# Mutations in a nanobody against a Pedobacter T9SS sorting-domain protein

Target sequence: MPEIKANIQPYKPSYMSIGGSGMFNTYSTIPKSATTANGKDKLLSIVKIYPNPVEDQLNIILSIGKDGTQTTIKIIDLLGNEVVTLANERLNAGEQTKSFTIPSRLNAGIYFLRVVAGSESQVKRISVL

Starting nanobody: QWQLVESGGGLVQAGGSLRLSCTASGFISRIYLTGWYRQTAGNEREWVAFIFSDGASVYADSVKGRFTISRDNAKNTVYLQMNSLKPEDTAVYYCAARAPGVHRNSWGQGTPVTVSS

The two are predicted to dock like this:
């Protein structure tokens, strides 16, 4: 098998997730999103993931657009293995905070959090200490 | 059971662009994850980007904003569009794919990319 080395480095996400910056959320009273309805049809948004890096307890704030949406949350490694299933449940519409314990068997490193809600999915990078 | 062939590498000047292709024999839509990796001489293979069967994608920090991974299921092909190339992007680029329930990636042979300053 080819070997993948991922250096554990202080992770600072540079991509702008719509919910990854706590600072911009406090200032979104400006009615910029009202210019288009494009973001109002989303079934799934990952609003925030914290802490990142995470040692043992991971919190995920999700926005679900429709009641009864089948949702899975999984951790994926740099080789593409699904190494943890954190959730497999139906979620109702609205913002929800989900808290999970990261299994101690996971080595420190870069992982991916994949959330699938109905027909939509999002993937976010996380670092595990 | 299925094979991956990379293409599109070559010599390009810094600031230039290349589009890498990874063509799979077989059903790429049954593949859970397709990704690009790269390797420089004397170093380990480094992850660059993933794309999942539903189109979700993630990138390494070193390439985010410059590289775009995409897929065309009709052609069984995954692309890596590389823009604003830097000499540090010089490497052999490999594609990899993994089917659900399979514990091993299938790898291509690699396509070399050289970015001259």
């Amino acid at each position: 098998m080819p070997e993948i080395k991922a250096n554990i480095q202080p992770y600072k996400p540079s991509y702008m997730s719509i919910g990854g910056s706590g600072m911009f959320n406090t200032y979104s009273t400006i009615p910029k999103s009202a210019t288009t309805a494009n973001g109002k049809d989303k079934l799934l948004s990952i609003v925030k993931i914290y802490p990142n890096p995470v040692e043992d307890q991971l919190n995920i704030i999700l926005s679900i657009g429709k009641d009864g949406t089948q949702t899975t949350i999984k951790i994926i490694d740099l080789l593409g293995n699904e190494v943890v299933t954190l959730a497999n449940e139906r979620l109702n519409a609205g913002e929800q905070t989900k808290s999970f314990t990261i299994p101690s068997r996971l080595n420190a490193g870069i992982y991916f959090l994949r959330v699938v809600a109905g027909s939509e999915s999002q993937v976010k990078r996380i670092s595990v200490l | 059971q299925w094979q991956l062939v990379e293409s599109g590498g070559g010599l390009v000047q810094a600031g230039g662009s290349l589009r890498l292709s990874c063509t799979a024999s077989g059903f790429i839509s049954r593949i859970y994850l397709t990704g690009w990796y790269r390797q420089t001489a004397g170093n380990e293979r480094e992850w660059v980007a993933f794309i999942f069967s539903d189109g979700a994608s993630v990138y390494a920090d070193s390439v985010k904003g410059r590289f775009t991974i995409s897929r065309d299921n009709a052609k069984n092909t995954v692309y890596l569009q590389m823009n604003s190339l830097k000499p540090e992007d010089t490497a052999v680029y490999y594609c990899a794919a993994r089917a659900p329930g399979v514990h091993r990636n299938s790898w291509g042979q690699g396509t070399p990319v050289t970015v001259s300053s």

The target was a T9SS type A sorting domain-containing protein from Pedobacter, possibly just one domain of it. None of these binders was made or assayed; all structures and binding effects are predictions. Numbering runs sequentially along each chain and follows no antibody scheme.

The site combined a hydrophobic patch on the target's strands (Ile76, Phe112 and Val123) with the loop from Asp77 to Glu82. The starting binder covered the patch and target Leu78 with Trp47, Phe50, Phe52 and Val58, while its Asp54 and Asp61 formed salt bridges to target Arg114 and Arg125, respectively. CDR1 and CDR3 met the loop. Each mutant was built on and compared with the template, meaning the best design so far, initially the starting nanobody.

## Threonine in place of Val58, aspartate in place of Asn105

Threonine in place of Val58, with aspartate in place of Asn105: a much worse binder, by prediction. Val58 in CDR2 had rested against target Phe112 and Val123, while Asn105 in CDR3 had grazed target Leu79. The mutant could not be placed reliably. Threonine kept valine's shape but brought a hydroxyl to a greasy surface, a plausible cost, though the aspartate may have contributed too.

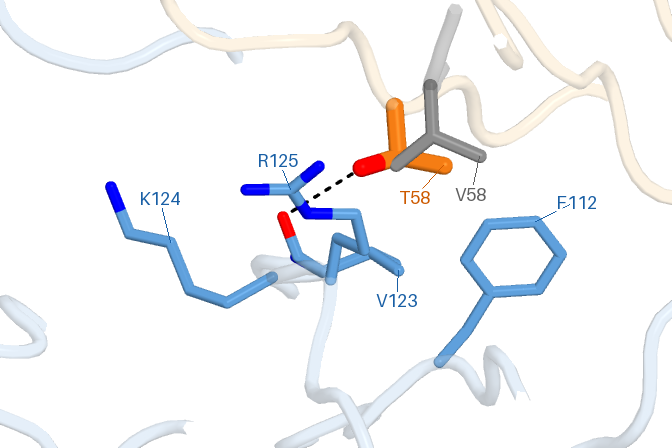
Threonine in place of Val58 near target Phe112 and Val123, with the old side chain gray, the new one orange and target residues blue. Here and below, any dashes link polar atoms that lie close in one sampled model; a bond that most other predictions lack is treated as absent in the text.

## Threonine in place of Leu33

With threonine in place of Leu33, the binder was expected to bind less tightly. This CDR1 leucine had lain against target Gly80, and no dependable pose emerged without it. Glycine leaves the backbone open to close packing, and the shorter, more polar threonine probably covered it less well.

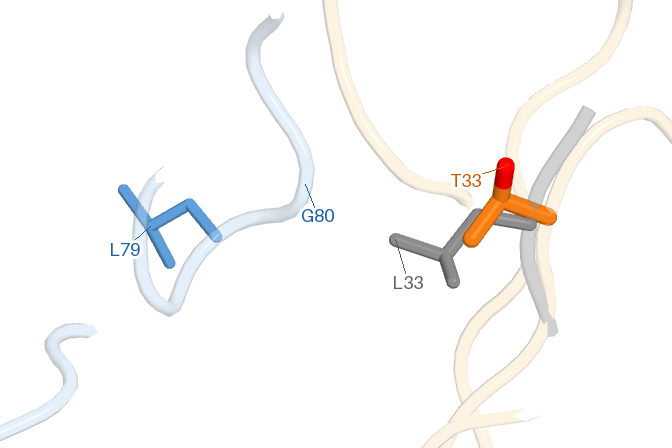
Threonine in place of Leu33, overlaid on the template's pose beside target Leu79 and Gly80.

## Arginine in place of Ala56, methionine in place of Val58

Arginine in place of Ala56 with methionine in place of Val58 was worth a look, because the pair sharply impaired predicted binding. In CDR2, Ala56 had brushed target Ser121 and Val123, and Val58 had sat on target Phe112 and Val123. Either longer side chain could have crowded the strands, but the mutant's pose was too uncertain to tell.

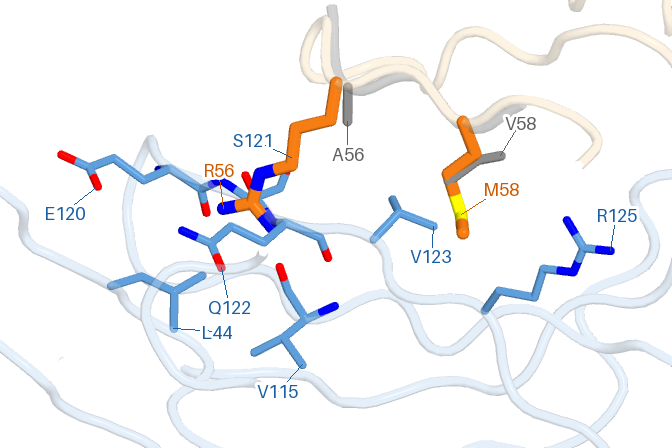
Arginine and methionine in place of Ala56 and Val58, overlaid on the template's pose near target Ser121, Val123 and Arg125.

## Glutamate in place of Phe52

Glutamate in place of Phe52: predicted to be a far poorer binder. The CDR2 ring had nestled among target Ile76, Arg114 and Val123, and the mutant found no convincing pose. Although glutamate could in principle pair with that arginine, putting a charge against the hydrophobic residues probably cost much more than it returned.

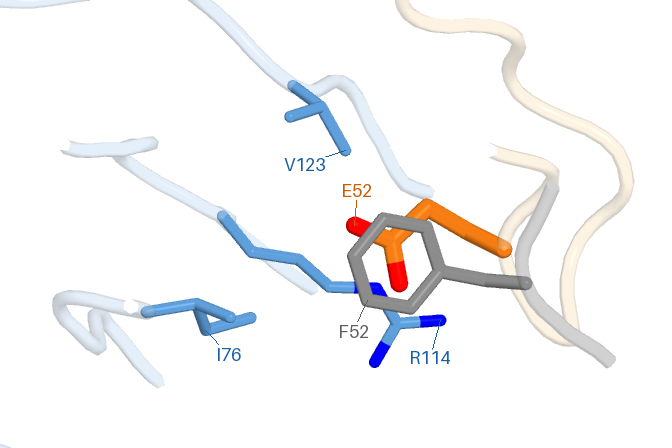
Glutamate in place of Phe52, overlaid on the template's pose among target Ile76, Arg114 and Val123.

## Aspartate in place of Tyr32, threonine in place of Asp54

With aspartate in place of Tyr32 and threonine in place of Asp54, binding was expected to weaken. Tyr32 in CDR1 had leaned on target Glu82 and hydrogen-bonded to it. Asp54 in CDR2 had made a salt bridge to target Arg114 and a hydrogen bond to target Ser121. The new contacts were unresolved, but both mutations looked electrostatically unfavorable, one putting acid beside acid and the other removing an arginine's partner.

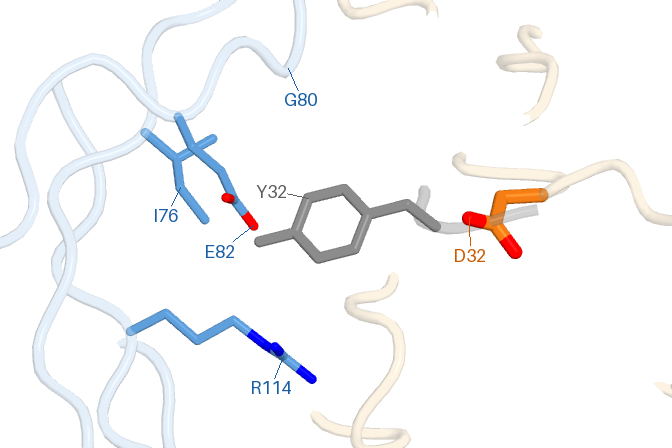
Aspartate in place of Tyr32, overlaid on the template's pose near target Gly80, Glu82 and Arg114.

## Histidine in place of Tyr32, threonine in place of Leu33

Histidine in place of Tyr32 with threonine in place of Leu33 deserved a look, because computed binding fell steeply. The original pair had held target Glu82 and Gly80, and the mutant had no trustworthy pose. Since the threonine alone had done less harm, histidine apparently added to the loss, perhaps because it lacked tyrosine's reach toward the glutamate.

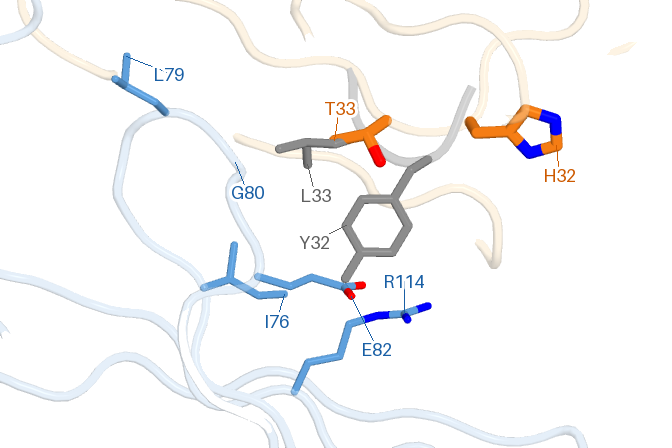
Histidine and threonine in place of Tyr32 and Leu33, overlaid on the template's pose beside target Gly80 and Glu82.

## Arginine in place of Phe52, glycine in place of Asp54

Arginine in place of Phe52, with glycine in place of Asp54: probably a much weaker binder, as modelled. Gone were the ring that had covered target Ile76 and Val123 and the carboxylate that had paired with target Arg114. The new arginine may also have been repelled by the target's, although no firm pose was available and the two effects could not be separated.

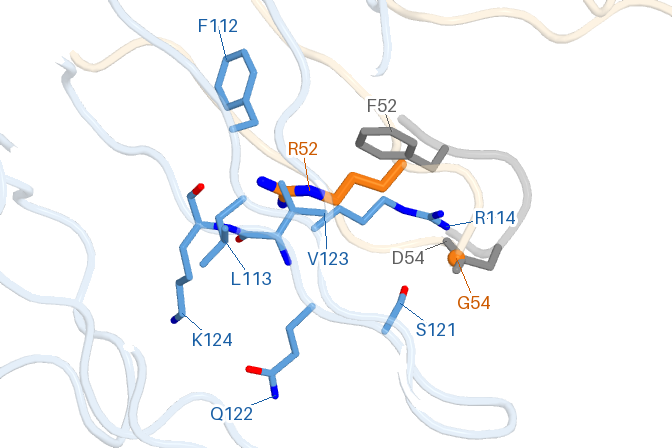
Arginine and glycine in place of Phe52 and Asp54, overlaid on the template's pose near target Arg114, Ser121 and Val123.

## Tyrosine in place of Val58, arginine in place of Tyr59

With tyrosine in place of Val58 and arginine in place of Tyr59, the nanobody was expected to bind far less tightly. Its placement became uncertain. Tyr59 in CDR2 had hydrogen-bonded to target Arg125 through its own backbone, which arginine could also do, albeit with a like charge nearby. The new tyrosine may have been too bulky for valine's seat on target Phe112 and Val123.

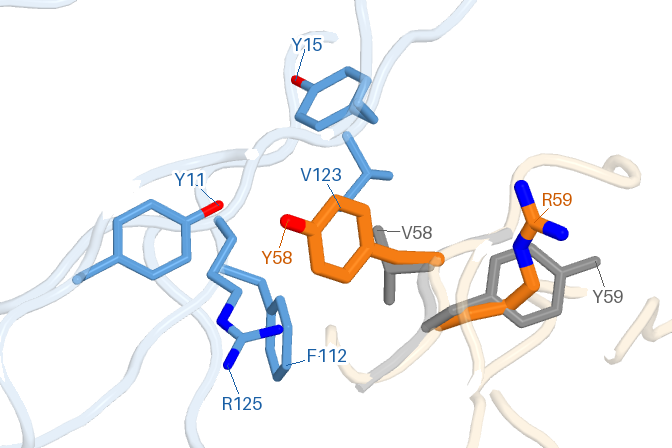
Tyrosine and arginine in place of Val58 and Tyr59, overlaid on the template's pose near target Phe112, Val123 and Arg125.

## Aspartate in place of Phe52

Aspartate in place of Phe52 was worth noting, because it severely impaired predicted binding. Like glutamate, it gave no reliable pose. A short, strongly hydrated carboxylate was presumably a poor substitute for a flat ring lying across target Ile76, Arg114 and Val123.

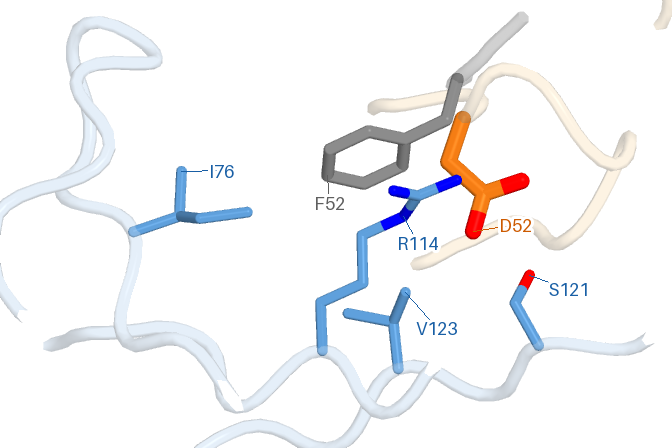
Aspartate in place of Phe52, overlaid on the template's pose among target Ile76, Arg114 and Val123.

## Lysine in place of Leu33, isoleucine in place of Arg104

Lysine in place of Leu33, with isoleucine in place of Arg104: computed to be a much worse binder. Leu33 had covered target Gly80, whereas Arg104 in CDR3 had made no lasting contact. That cast suspicion on the lysine, a charge where nonpolar packing had been, but the pose was unresolved and the isoleucine could not be cleared.

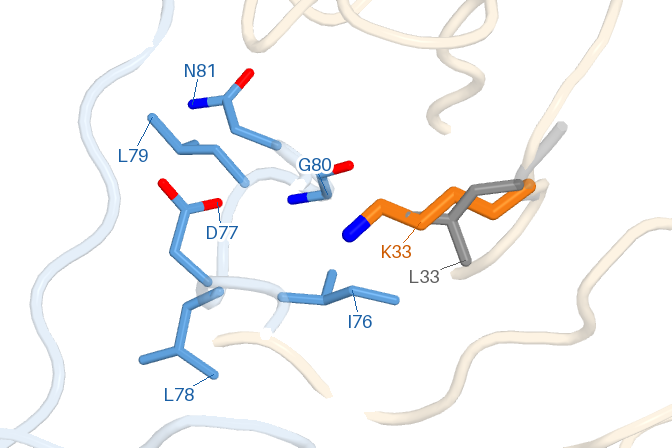
Lysine in place of Leu33, overlaid on the template's pose along target Ile76 to Asn81.

## Arginine in place of Tyr32, tyrosine in place of Val58

With arginine in place of Tyr32 and tyrosine in place of Val58, much looser binding was expected. Arginine might have taken over Tyr32's interaction with target Glu82, but no credible pose supported that. Crowding by the new tyrosine at target Phe112 and Val123 was again possible, and again not isolated.

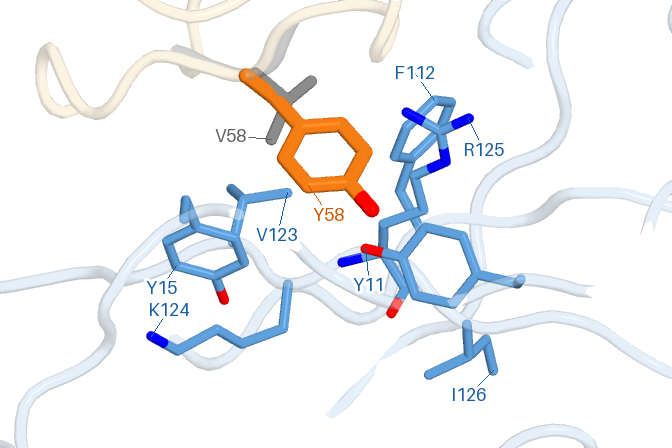
Tyrosine in place of Val58, overlaid on the template's pose near target Phe112, Val123 and Arg125.

## Histidine in place of Arg98, tyrosine in place of Asn105

Histidine in place of Arg98 with tyrosine in place of Asn105 merited a look, because modelled binding suffered heavily. Arg98 in CDR3 had hydrogen-bonded to target Asn81 and the backbone of target Leu79, a residue Asn105 had only skimmed. The mutant's position was ill defined. Histidine was probably too short to keep those bonds, and tyrosine may have crowded the loop.

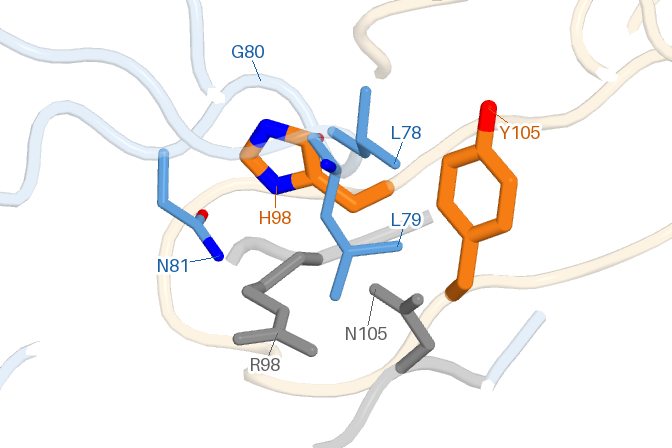
Histidine and tyrosine in place of Arg98 and Asn105, beside target Leu78 to Asn81.

## Tyrosine in place of Arg104

Tyrosine in place of Arg104: a better binder, by prediction. Neither residue held a steady contact with the target, so direct interactions did not explain the gain. The pose shifted, and exchanging a charge for a ring may have altered how CDR3 sat. This mutant became the template.

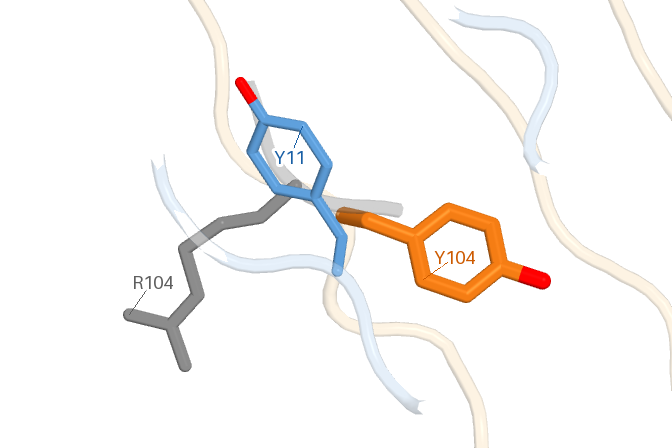
Tyrosine in place of Arg104, shown with target Tyr11, the previous binder overlaid on the new pose.

## Methionine in place of Tyr32

With methionine in place of Tyr32, the binder was expected to bind less tightly than the new template. There, Tyr32 had lain against target Glu82 and hydrogen-bonded to the backbone of target Gly80. Methionine, lacking both ring and hydroxyl, kept no stable contact. As the pose shifted, binder Trp47 picked up target Arg125 and binder Phe52 reached target Phe112, but binder Leu33 and Phe50 let go of target Gly80 and Leu78, respectively. The tyrosine stayed.

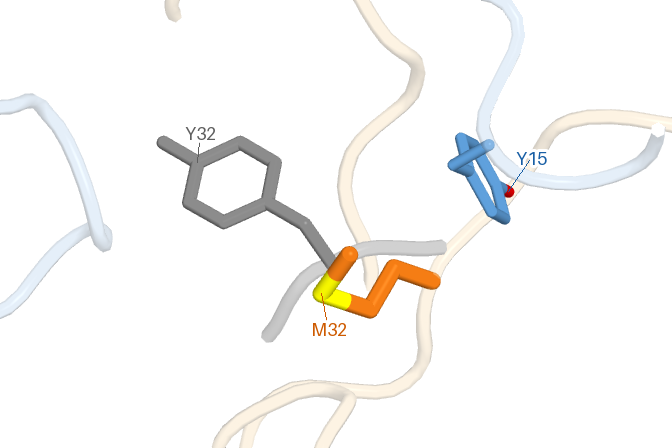
Methionine in place of Tyr32, shown with target Tyr15, the template overlaid on the mutant's pose.

## Glutamine in place of Phe52

Glutamine in place of Phe52 was worth a look, because it greatly weakened predicted binding. Losing the ring's packing against target Ile76, Arg114 and Val123 again left no believable pose. Glutamine is neutral, which suggested that the acids had suffered from losing the hydrophobic ring and not merely from their charge.

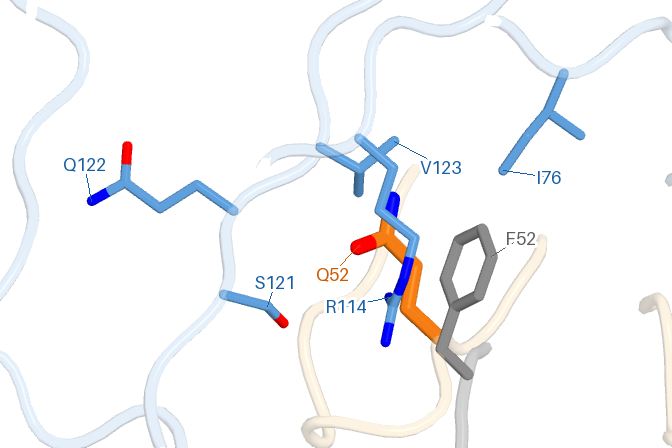
Glutamine in place of Phe52, overlaid on the template's pose among target Ile76, Arg114 and Val123.

## Serine in place of Phe50, tryptophan in place of Tyr59

Serine in place of Phe50, with tryptophan in place of Tyr59: predicted to be a far better binder. Phe50 in CDR2 had pressed on target Leu78 and Phe112, and serine kept only the latter. Tyr59 had by now just grazed target Arg125, and tryptophan made no persistent contact.

The gains appeared elsewhere as the pose shifted: binder Tyr32, Leu33 and Trp47 settled against target Gly80, Phe112 and Arg125, respectively. The small serine may have let its neighbors approach more closely, but neither mutation was tried alone. Both joined Tyr104 in the template.

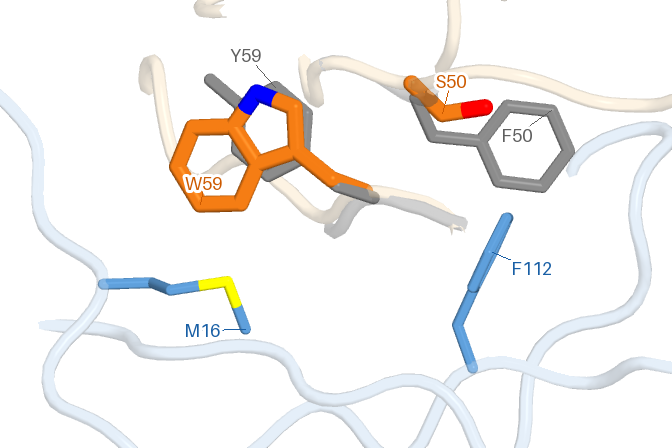
Serine and tryptophan in place of Phe50 and Tyr59, shown with target Met16 and Phe112, the previous binder overlaid on the new pose.

## Proline in place of Gly55

With proline in place of Gly55, the binder was expected to hold on far less tightly. Neither residue steadily touched the target, yet the mutant adopted a different pose. Glycine allows backbone angles that proline forbids, so the mutation probably distorted the CDR2 loop presenting Phe52 and Asp54. It was not kept.

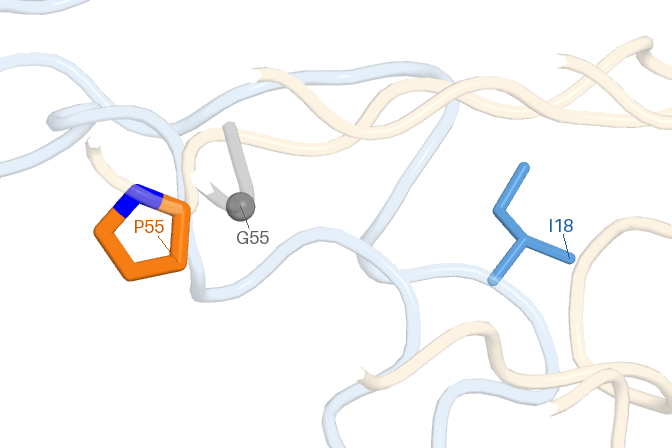
Proline in place of Gly55, shown with target Ile18.

## Methionine in place of Tyr32, alongside Ser50 and Trp59

Methionine in place of Tyr32 was worth another look, because it impaired computed binding in this template too. Tyrosine had now spread across target Gly80, Glu82 and Arg114, hydrogen-bonding to the glutamate. In a shifted pose, methionine merely brushed those residues and target Ile76, suggesting that hydrophobic bulk alone was not enough.

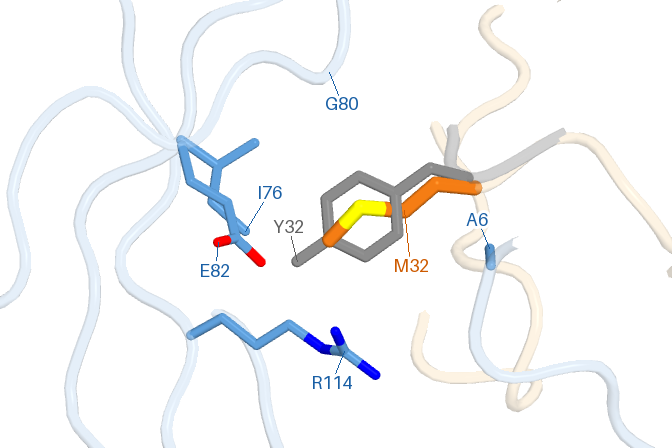
Methionine in place of Tyr32 near target Ile76, Gly80, Glu82 and Arg114, the template overlaid on the mutant's pose.

## Serine, tryptophan and tyrosine in place of Phe50, Tyr59 and Arg104

The best design overall carried Ser50, Trp59 and Tyr104. It had a confidently modelled interface and was predicted to bind far better than the starting nanobody.

Final sequence: QWQLVESGGGLVQAGGSLRLSCTASGFISRIYLTGWYRQTAGNEREWVASIFSDGASVWADSVKGRFTISRDNAKNTVYLQMNSLKPEDTAVYYCAARAPGVHYNSWGQGTPVTVSS

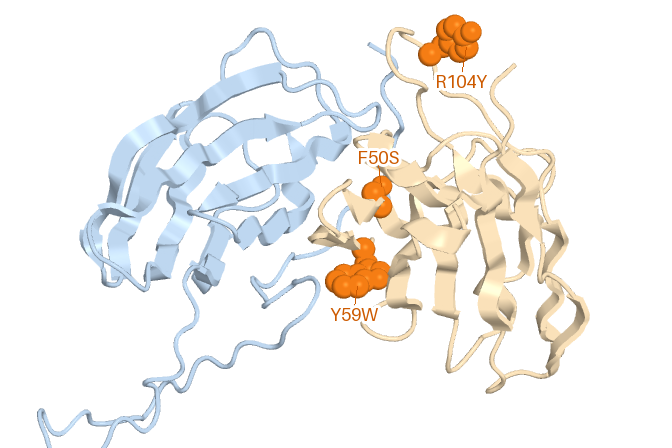
The whole final complex, with the target pale blue, the binder pale orange and side chains that differ from the start as orange spheres.

The predictions favored a hydrophobic center on the binder. Phe52 lay across target Ile76, Phe112, Arg114 and Val123, and was the clearest requirement, since each polar or charged replacement fared much worse. Framework Trp47, never varied, covered target Leu78, Ile110, Phe112 and Arg125. Aliphatic side chains suited binder positions 33 and 58, with leucine on target Gly80 and Phe112 and a compact valine on the strands, although Val58 was only ever changed in double mutants.

Around that center, the favored binder offered matching polar groups: the ring and hydroxyl of Tyr32 for target Glu82, Asp54 and Asp61 for target Arg114 and Arg125, and Arg98 for target Asn81. Of these, only Tyr32 was probed alone. Serine at binder position 50 paired with tryptophan at 59 was preferred, as was tyrosine at 104, apparently through the way they seated the whole nanobody.

The predictions argued against polar or charged residues at binder positions 33 and 52, against giving up Tyr32, and against proline at 55. More tentatively, they disfavored a polar or bulky residue at 58 and the loss of Asp54 or Arg98.